# Shaping a minibinder against a DUF4348 protein

The target is a DUF4348 domain-containing protein from Flavobacteriaceae, and the sequence used here may be a single domain of it.

Target sequence: MSKIFIKNITFLGLLIAFISCNNKPNHFEKNVHWEKFKINLDKNNIDYLIKNSFDSIKCVDCVPNETESLSSSIYIFKNYKNKFYNKDLLDKKEYSVYQDDLMIRINYGFEENYGNESHNIIYMFDKTEGNFLLTGMITIP

Starting minibinder, 67 residues: LSADDRYNLVPKERRILENFERRLRHLRRELAAAEAAGSPEAAEIARRIRDLERAKQRFLDFFAKPQ

Computed backbone of the complex, before any changes:
């Protein structure tokens, strides 16, 4: 039979494991870079948006009747900002983030079956010369 | 090198790819059954497969590593 100390150690070990299991991916803190980018979308601060994007970006489904989506970032932000970021759809929606030293990926998932995401919107930033620049957006059916 | 080395996919994006592949396997089984049964739905299922293959390829091309 375990002693009181052995029982206490076992209980503490289970508690630590329980805390680790409760750390879900969609409980990520908001990403500072993406939130600042969104503020400048709202302000229509074109200079900020261009400075923080590559000159050419992929924006899938942004330009009507286009299947190849590489476009000037200036052109997208001046003419298709609402296609790039659908404010009504996304402003109150939670997103997941992947970030490392090379990239940021912002993923909005629209789940239909117990965590099986059927639709996604992804914003991609790549690091160049010490700064994360927008490379594009894709909508996944 | 594997297909993973050609595409810069993070874990959530890999799950999206797996979901494309699972959906395609399901539809291909349904197409085989519909064709064997002579079902009028076979043409619709075939179209859905082509659309999904196209969507999968657009997804992969978006994350393709630059040359």

The site lies mostly on the target's strands, where hydrophobic Ile122, Met124, Ile138 and Ile140 mix with polar Arg105, Asn107 and Asp126. Target loops add Val60, Asp61, Glu117 and Pro141. The binder meets this surface with two helices and a loop near its N-terminus.

All structures and binding outcomes here are computed predictions, with nothing measured. Each trial mutates the best design so far, called the parent.

## Trial 1: p.Glu13Ala, p.Arg23Ile, p.Phe62Tyr

In predicted binding, these mutations are a large step backward from the parent. There, binder Glu13 forms a salt bridge with target Arg105, binder Arg23 hydrogen-bonds to the backbone of target Pro141, and binder Phe62 nestles against target Lys58, Met124, Gly136, Met137 and Ile138. The variant cannot be placed reliably, so the cause is uncertain, though alanine and isoleucine cannot supply those polar links.

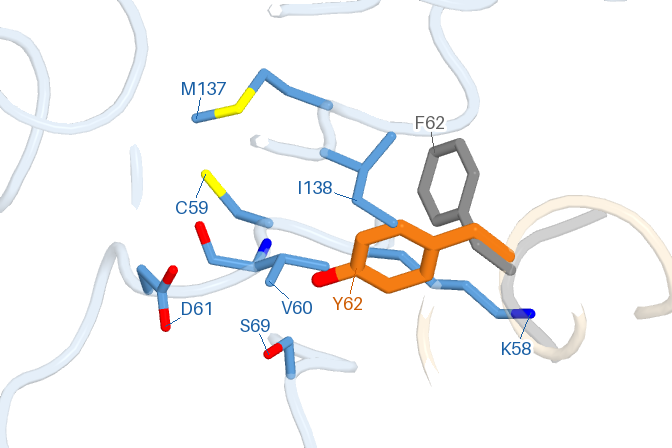
Binder p.Phe62Tyr overlaid on the parent's pose, with the old side chain gray, the new one orange and target residues, including Lys58, Met137 and Ile138, blue. Each close-up shows one of several predicted models, with close polar atoms joined by dashes; a bond that most other predictions lack is treated as absent in the text.

## Trial 2: p.Glu30Gln, p.Arg58Lys

This pair stabilizes the modelled complex, and the variant becomes the parent. On helix 2, the new lysine keeps arginine's salt bridge to target Asp61 and also leans on target Val60. Binder position 30 makes no lasting contact before or after. The slimmer lysine may suit this target loop better, but neither mutation is tested alone.

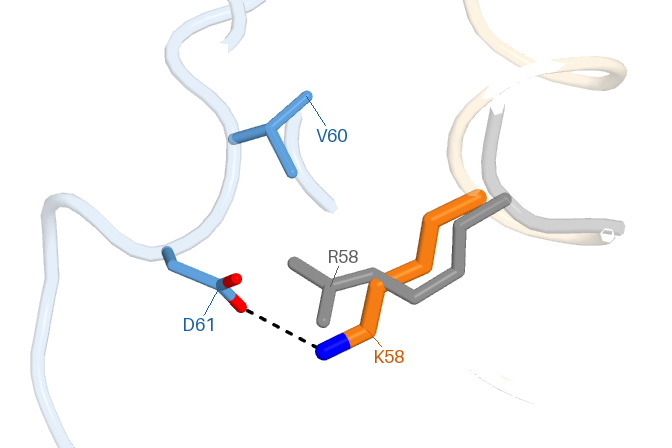
Binder p.Arg58Lys beside target Val60 and Asp61.

## Trial 3: p.Lys12Tyr, p.Phe62Met

Introduced together, these mutations are predicted to impair binding severely. The parent's Lys12, on helix 1, touches target Asn107 and pairs with target Glu117, while its Phe62, on helix 2, now also reaches target Val60. The variant has no trustworthy pose. Losing a positive charge, a flat ring or both could be responsible.

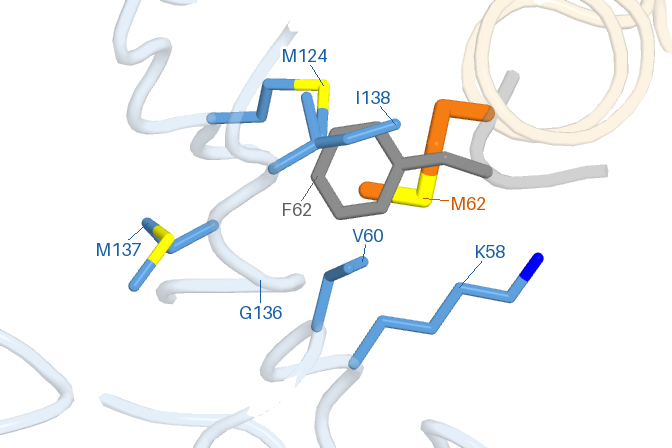
Binder p.Phe62Met with target Lys58, Val60, Met124 and Ile138.

## Trial 4: p.Glu13Ile, p.Arg23Tyr

With this pair in place, predicted binding is far weaker than the parent's. Helix 1 gives up the charged side chains that reach target Arg105 and the target backbone at Pro141, and no dependable pose emerges. The same positions change in trial 1, but here binder Phe62 is intact, suggesting that at least one matters in its own right.

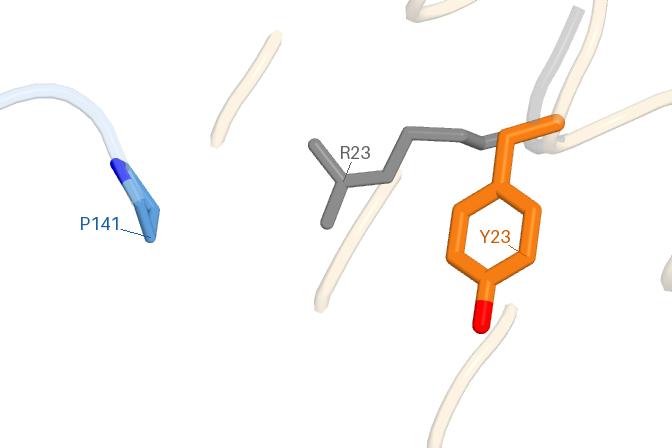
Binder p.Arg23Tyr overlaid on the parent's pose near target Pro141.

## Trial 5: p.Lys12Arg, p.Phe59Val, p.Phe62Leu

Against this triple mutant, the parent holds a large predicted advantage. Arginine preserves the charge at binder position 12, but helix 2 loses two rings: Phe59, which rests on target Ile140, and Phe62. The new contacts are unresolved, although smaller side chains would plausibly cover less of the hydrophobic strands.

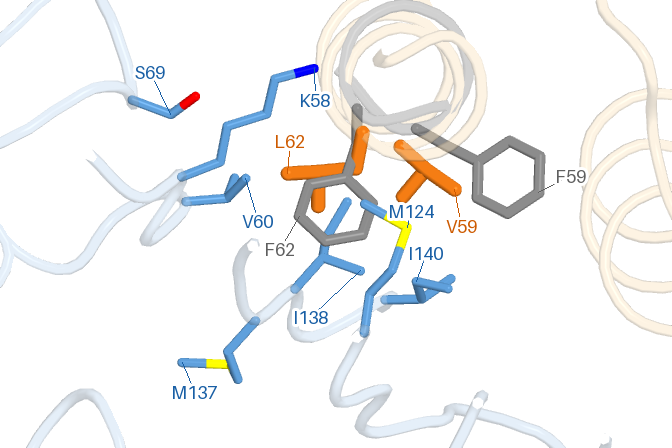
Binder p.Phe62Leu and p.Phe59Val overlaid on the parent's pose, with target Met124, Ile138 and Ile140.

## Trial 6: p.Phe59Leu, p.Phe62Met

For computed binding, this pair is a major setback, again without a reliable pose. The same two binder rings go, this time with Lys12 untouched. Since both replacements are hydrophobic, greasiness alone seems insufficient against target Met124, Ile138 and Ile140. Size and shape probably count too.

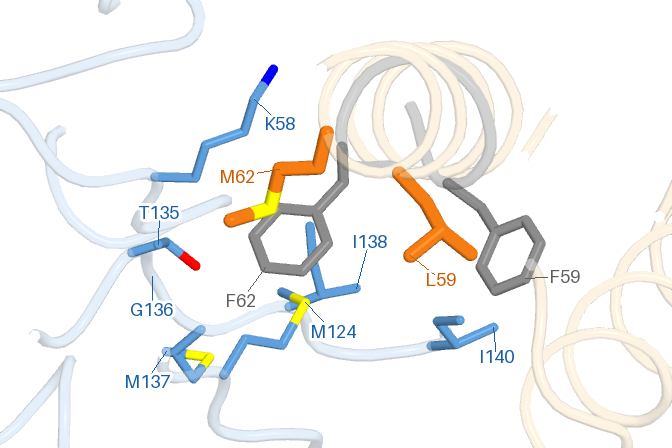
Binder p.Phe62Met and p.Phe59Leu with target Met124, Ile138 and Ile140.

## Trial 7: p.Arg14Ile, p.Arg15Glu, p.Phe20Leu

These helix 1 mutations stabilize the predicted complex, and all three carry forward. Binder Leu20 sits against target Ile140 as phenylalanine did, while binder positions 14 and 15 have no steady partner in either design. The contacts do not explain the gain. A better fit for leucine or the lower net charge might contribute.

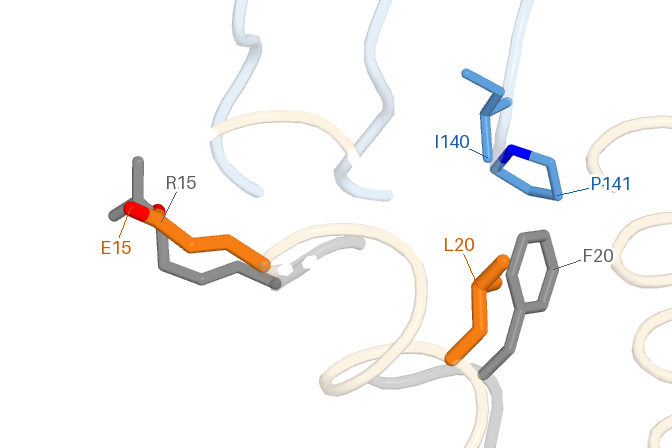
Binder p.Phe20Leu and p.Arg15Glu, shown with target Ile140 and Pro141.

## Trial 8: p.Lys58Asp, p.Phe62Val

In this binder, the two mutations sharply impair modelled binding. The charge reversal removes the salt bridge to target Asp61, leaving binder Asp58 just grazing the target's own Lys58. Binder Val62 still touches target Lys58 and Met124 but loses Val60 and the stretch from Gly136 to Ile138.

The binder also shifts, gaining polar links to target Glu117 and Ser118 while shedding contacts with target Arg105. A looser hold by helix 2 may be what lets it move.

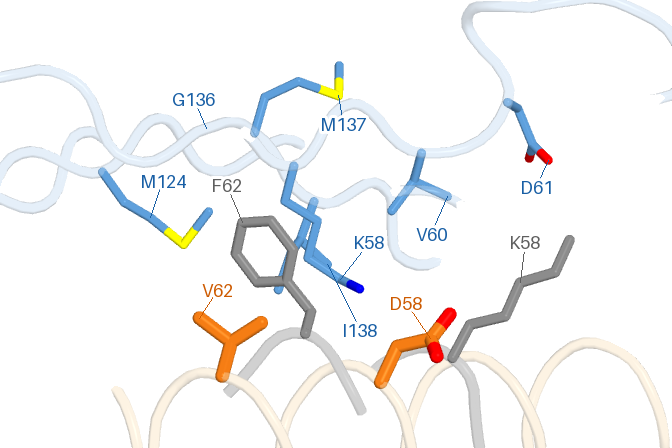
Binder p.Phe62Val and p.Lys58Asp with target Lys58, Asp61, Met124 and Ile138.

## Trial 9: p.Ile16Val, p.Lys58Arg, p.Phe63Leu

With these three in place, binding is expected to be much weaker than the parent's. Binder Val16 retains contact with target Asn120 and Ile140, and binder Arg58 still pairs with target Asp61. The clearest change is on helix 2, where Phe63 covers target Arg105, Ile122 and Met124 but Leu63 only brushes Arg105. Binder Phe59 picks up target Ile122, and binder Phe62 loses target Val60. The missing ring is a likely cause, though it is not isolated.

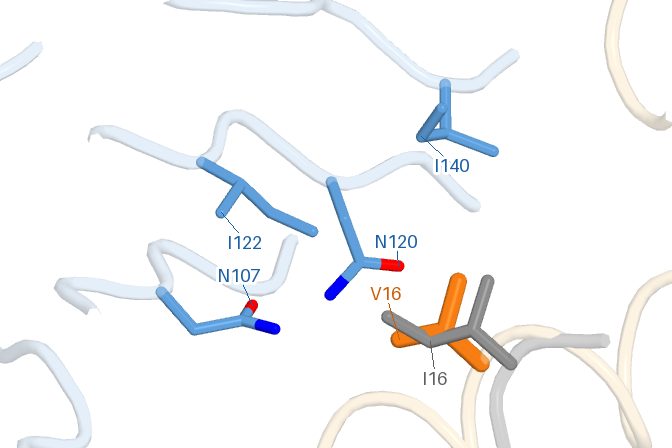
Binder p.Ile16Val with target Asn107, Asn120, Ile122 and Ile140.

## Trial 10: p.Asn8Glu, p.Glu18Ala

In predicted binding, this pair improves on the parent and is kept. Glu8, in the binder's loop, preserves the backbone hydrogen bond to target Arg105, and binder position 18 has no steady contact either way. Neighbouring binder Tyr7 now settles against target Met124 and Asp126, hydrogen-bonding to the latter.

Meanwhile, binder Phe62 loses target Val60 and a backbone hydrogen bond to target Lys58, and binder Phe63 loses target Ile122. An acidic residue near target Arg105 may position the loop so that the tyrosine more than compensates.

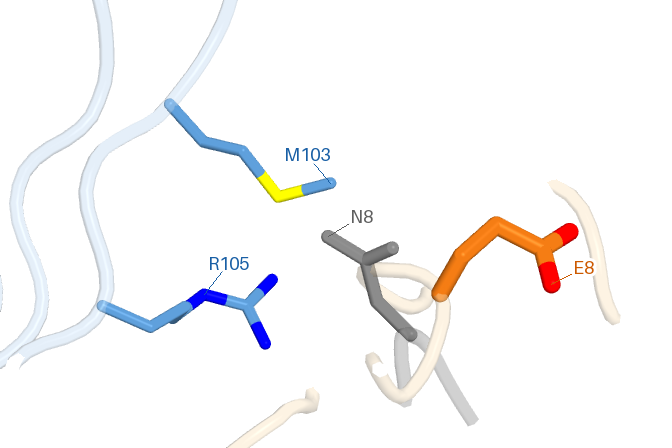
Binder p.Asn8Glu near target Met103 and Arg105.

## Trial 11: p.Tyr7His, p.Lys12Tyr

Comparing this pair with the parent, the prediction strongly favors the parent. Binder His7 only skims target Arg105 and Asp126, without tyrosine's hydrogen bond or its contact with target Met124. Binder Tyr12 still touches target Asn107. Elsewhere, binder Arg23 gains packing against target Glu117, while binder Glu13 loses its packing against target Arg105. Histidine may be too short for the job, though the lost lysine charge could also matter.

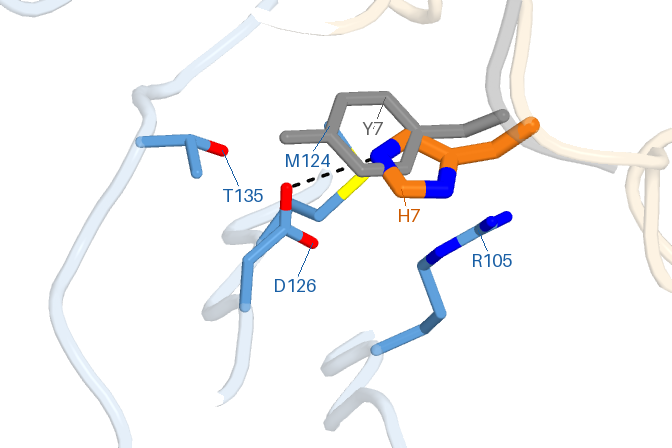
Binder p.Tyr7His with target Arg105, Met124, Asp126 and Thr135.

## Trial 12: p.Glu8Asn, p.Leu20Phe

These two reversions destabilize the modelled complex. Binder Asn8 keeps the backbone bond to target Arg105, and binder Phe20 stays on target Ile140. However, the exchange seen in trial 10 reverses: binder Tyr7 lets go, while binder Phe62 and Phe63 recover their earlier contacts. This fits the idea that Glu8 helps indirectly, through its neighbour.

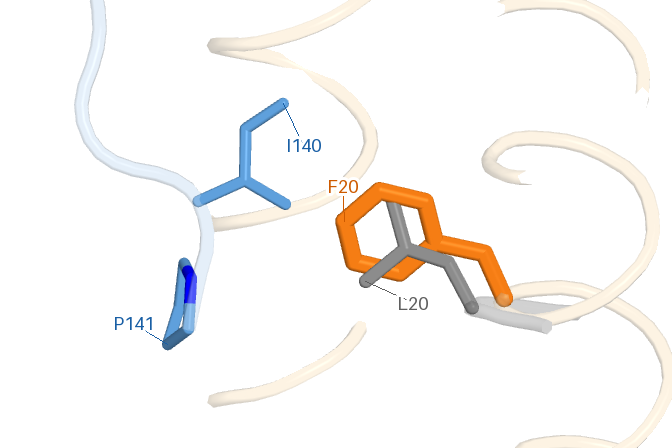
Binder p.Leu20Phe beside target Ile140 and Pro141.

## Trial 13: p.Glu8Leu, p.Lys12Val

Introducing these mutations impairs predicted binding. Binder Leu8 loses the backbone hydrogen bond and makes only glancing contact with target Met103 and Arg105, while binder Val12 stays against target Asn107. Once more the binder's Tyr7 disengages as its Phe62 and Phe63 regain contacts. Two different replacements of Glu8 now accompany the same rearrangement.

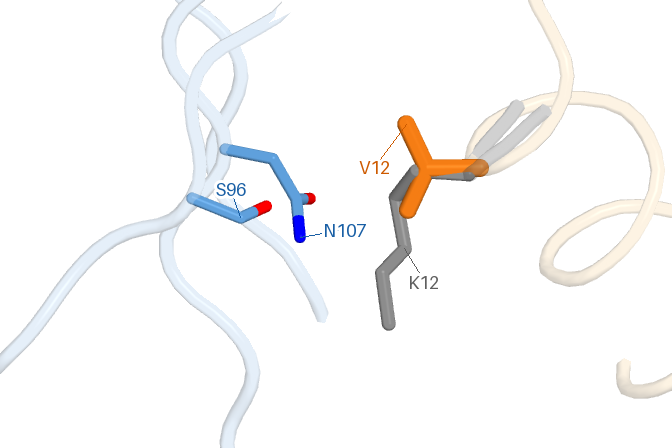
Binder p.Lys12Val with target Ser96 and Asn107.

## Trial 14: p.Tyr7Lys, p.Ile16Gln, p.Phe63Val

With this trio, computed binding falls far below the parent's. In the parent, Tyr7 and Phe63 both touch target Met124, and Ile16 lies against target Asn120 and Ile140. The variant's placement is too uncertain to read, but removing two rings and making binder position 16 polar plausibly strips away much of the hydrophobic packing.

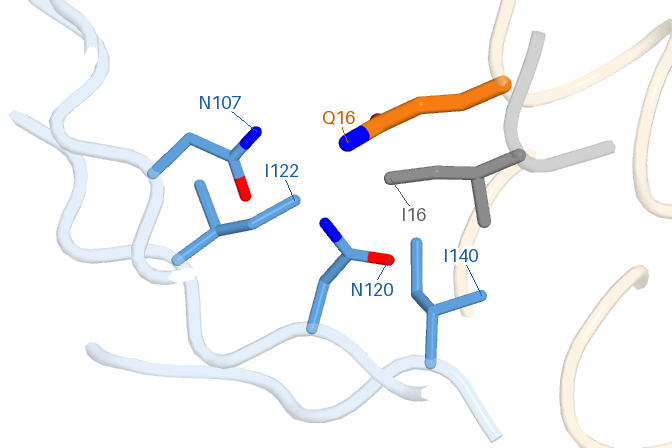
Binder p.Ile16Gln with target Asn107, Asn120, Ile122 and Ile140.

## Trial 15: p.Phe59Trp, p.Asp61Ala, p.Phe63Trp

In modelled binding, these helix 2 mutations are a long step backward. Binder Trp59 stays on target Ile140, and binder Ala61 keeps a backbone hydrogen bond to target Lys58. Binder Trp63 holds target Met124 but loses Arg105, and binder Tyr7 loses its hydrogen bond to target Asp126. Added contacts, from binder Leu52 to target Pro141 and binder Phe62 to target Lys58, do not make up the difference. The larger rings may fit poorly here.

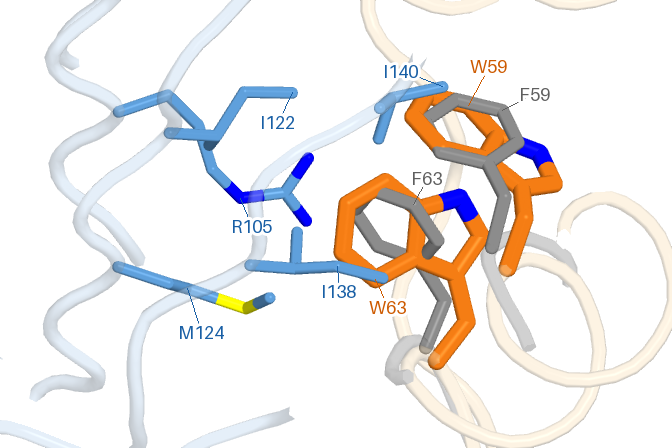
Binder p.Phe63Trp and p.Phe59Trp with target Arg105, Ile122, Met124 and Ile140.

## Trial 16: p.Glu8Ser, p.Phe59Tyr, p.Phe62Tyr

These mutations greatly destabilize the predicted complex, leaving no credible pose. Each tyrosine adds a hydroxyl to a ring that meets nonpolar target surface, at Ile140 or around Met124 and Ile138. Burying a hydroxyl without a partner is costly, which could explain the result, as could the loss of binder Glu8.

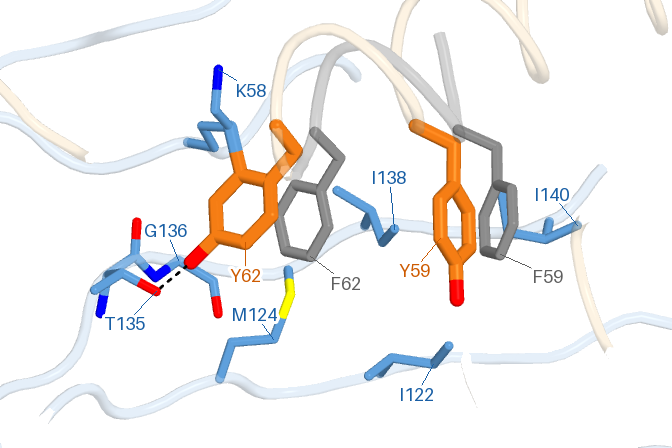
Binder p.Phe62Tyr and p.Phe59Tyr with target Ile122, Met124, Ile138 and Ile140.

## What this target wants

The best design comes from trial 10 and is predicted to bind far better than the start, with a confidently modelled interface. It carries p.Asn8Glu, p.Arg14Ile, p.Arg15Glu, p.Glu18Ala, p.Phe20Leu, p.Glu30Gln and p.Arg58Lys.

Final sequence: LSADDRYELVPKEIEILANLERRLRHLRRQLAAAEAAGSPEAAEIARRIRDLERAKQKFLDFFAKPQ

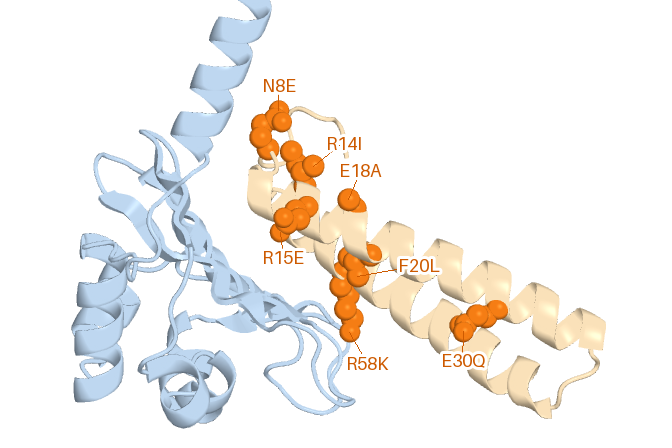
The final complex, with the target pale blue, the binder pale orange and side chains that differ from the start as orange spheres.

Because mutations always come in groups, preferences at single positions are inferences. The predictions favor a hydrophobic centre, with binder Phe59, Phe62 and Phe63 covering target Met124, Ile138 and Ile140, and aliphatic Ile16 and Leu20 joining from helix 1.

Around it, they favor complementary charges: binder Glu13 for target Arg105, binder Lys58 for target Asp61, and binder Arg23 for target Glu117 and the Pro141 backbone. Binder Lys12 is best left beside target Asn107. In the binder's loop, they favor Tyr7 against target Met124 and Asp126, apparently supported by binder Glu8.

The changes to avoid are those found in the poorer predictions: exchanging the helix 2 phenylalanines for non-aromatic, bulkier or hydroxyl-bearing side chains, removing or reversing the paired charges, and replacing the loop's tyrosine or glutamate.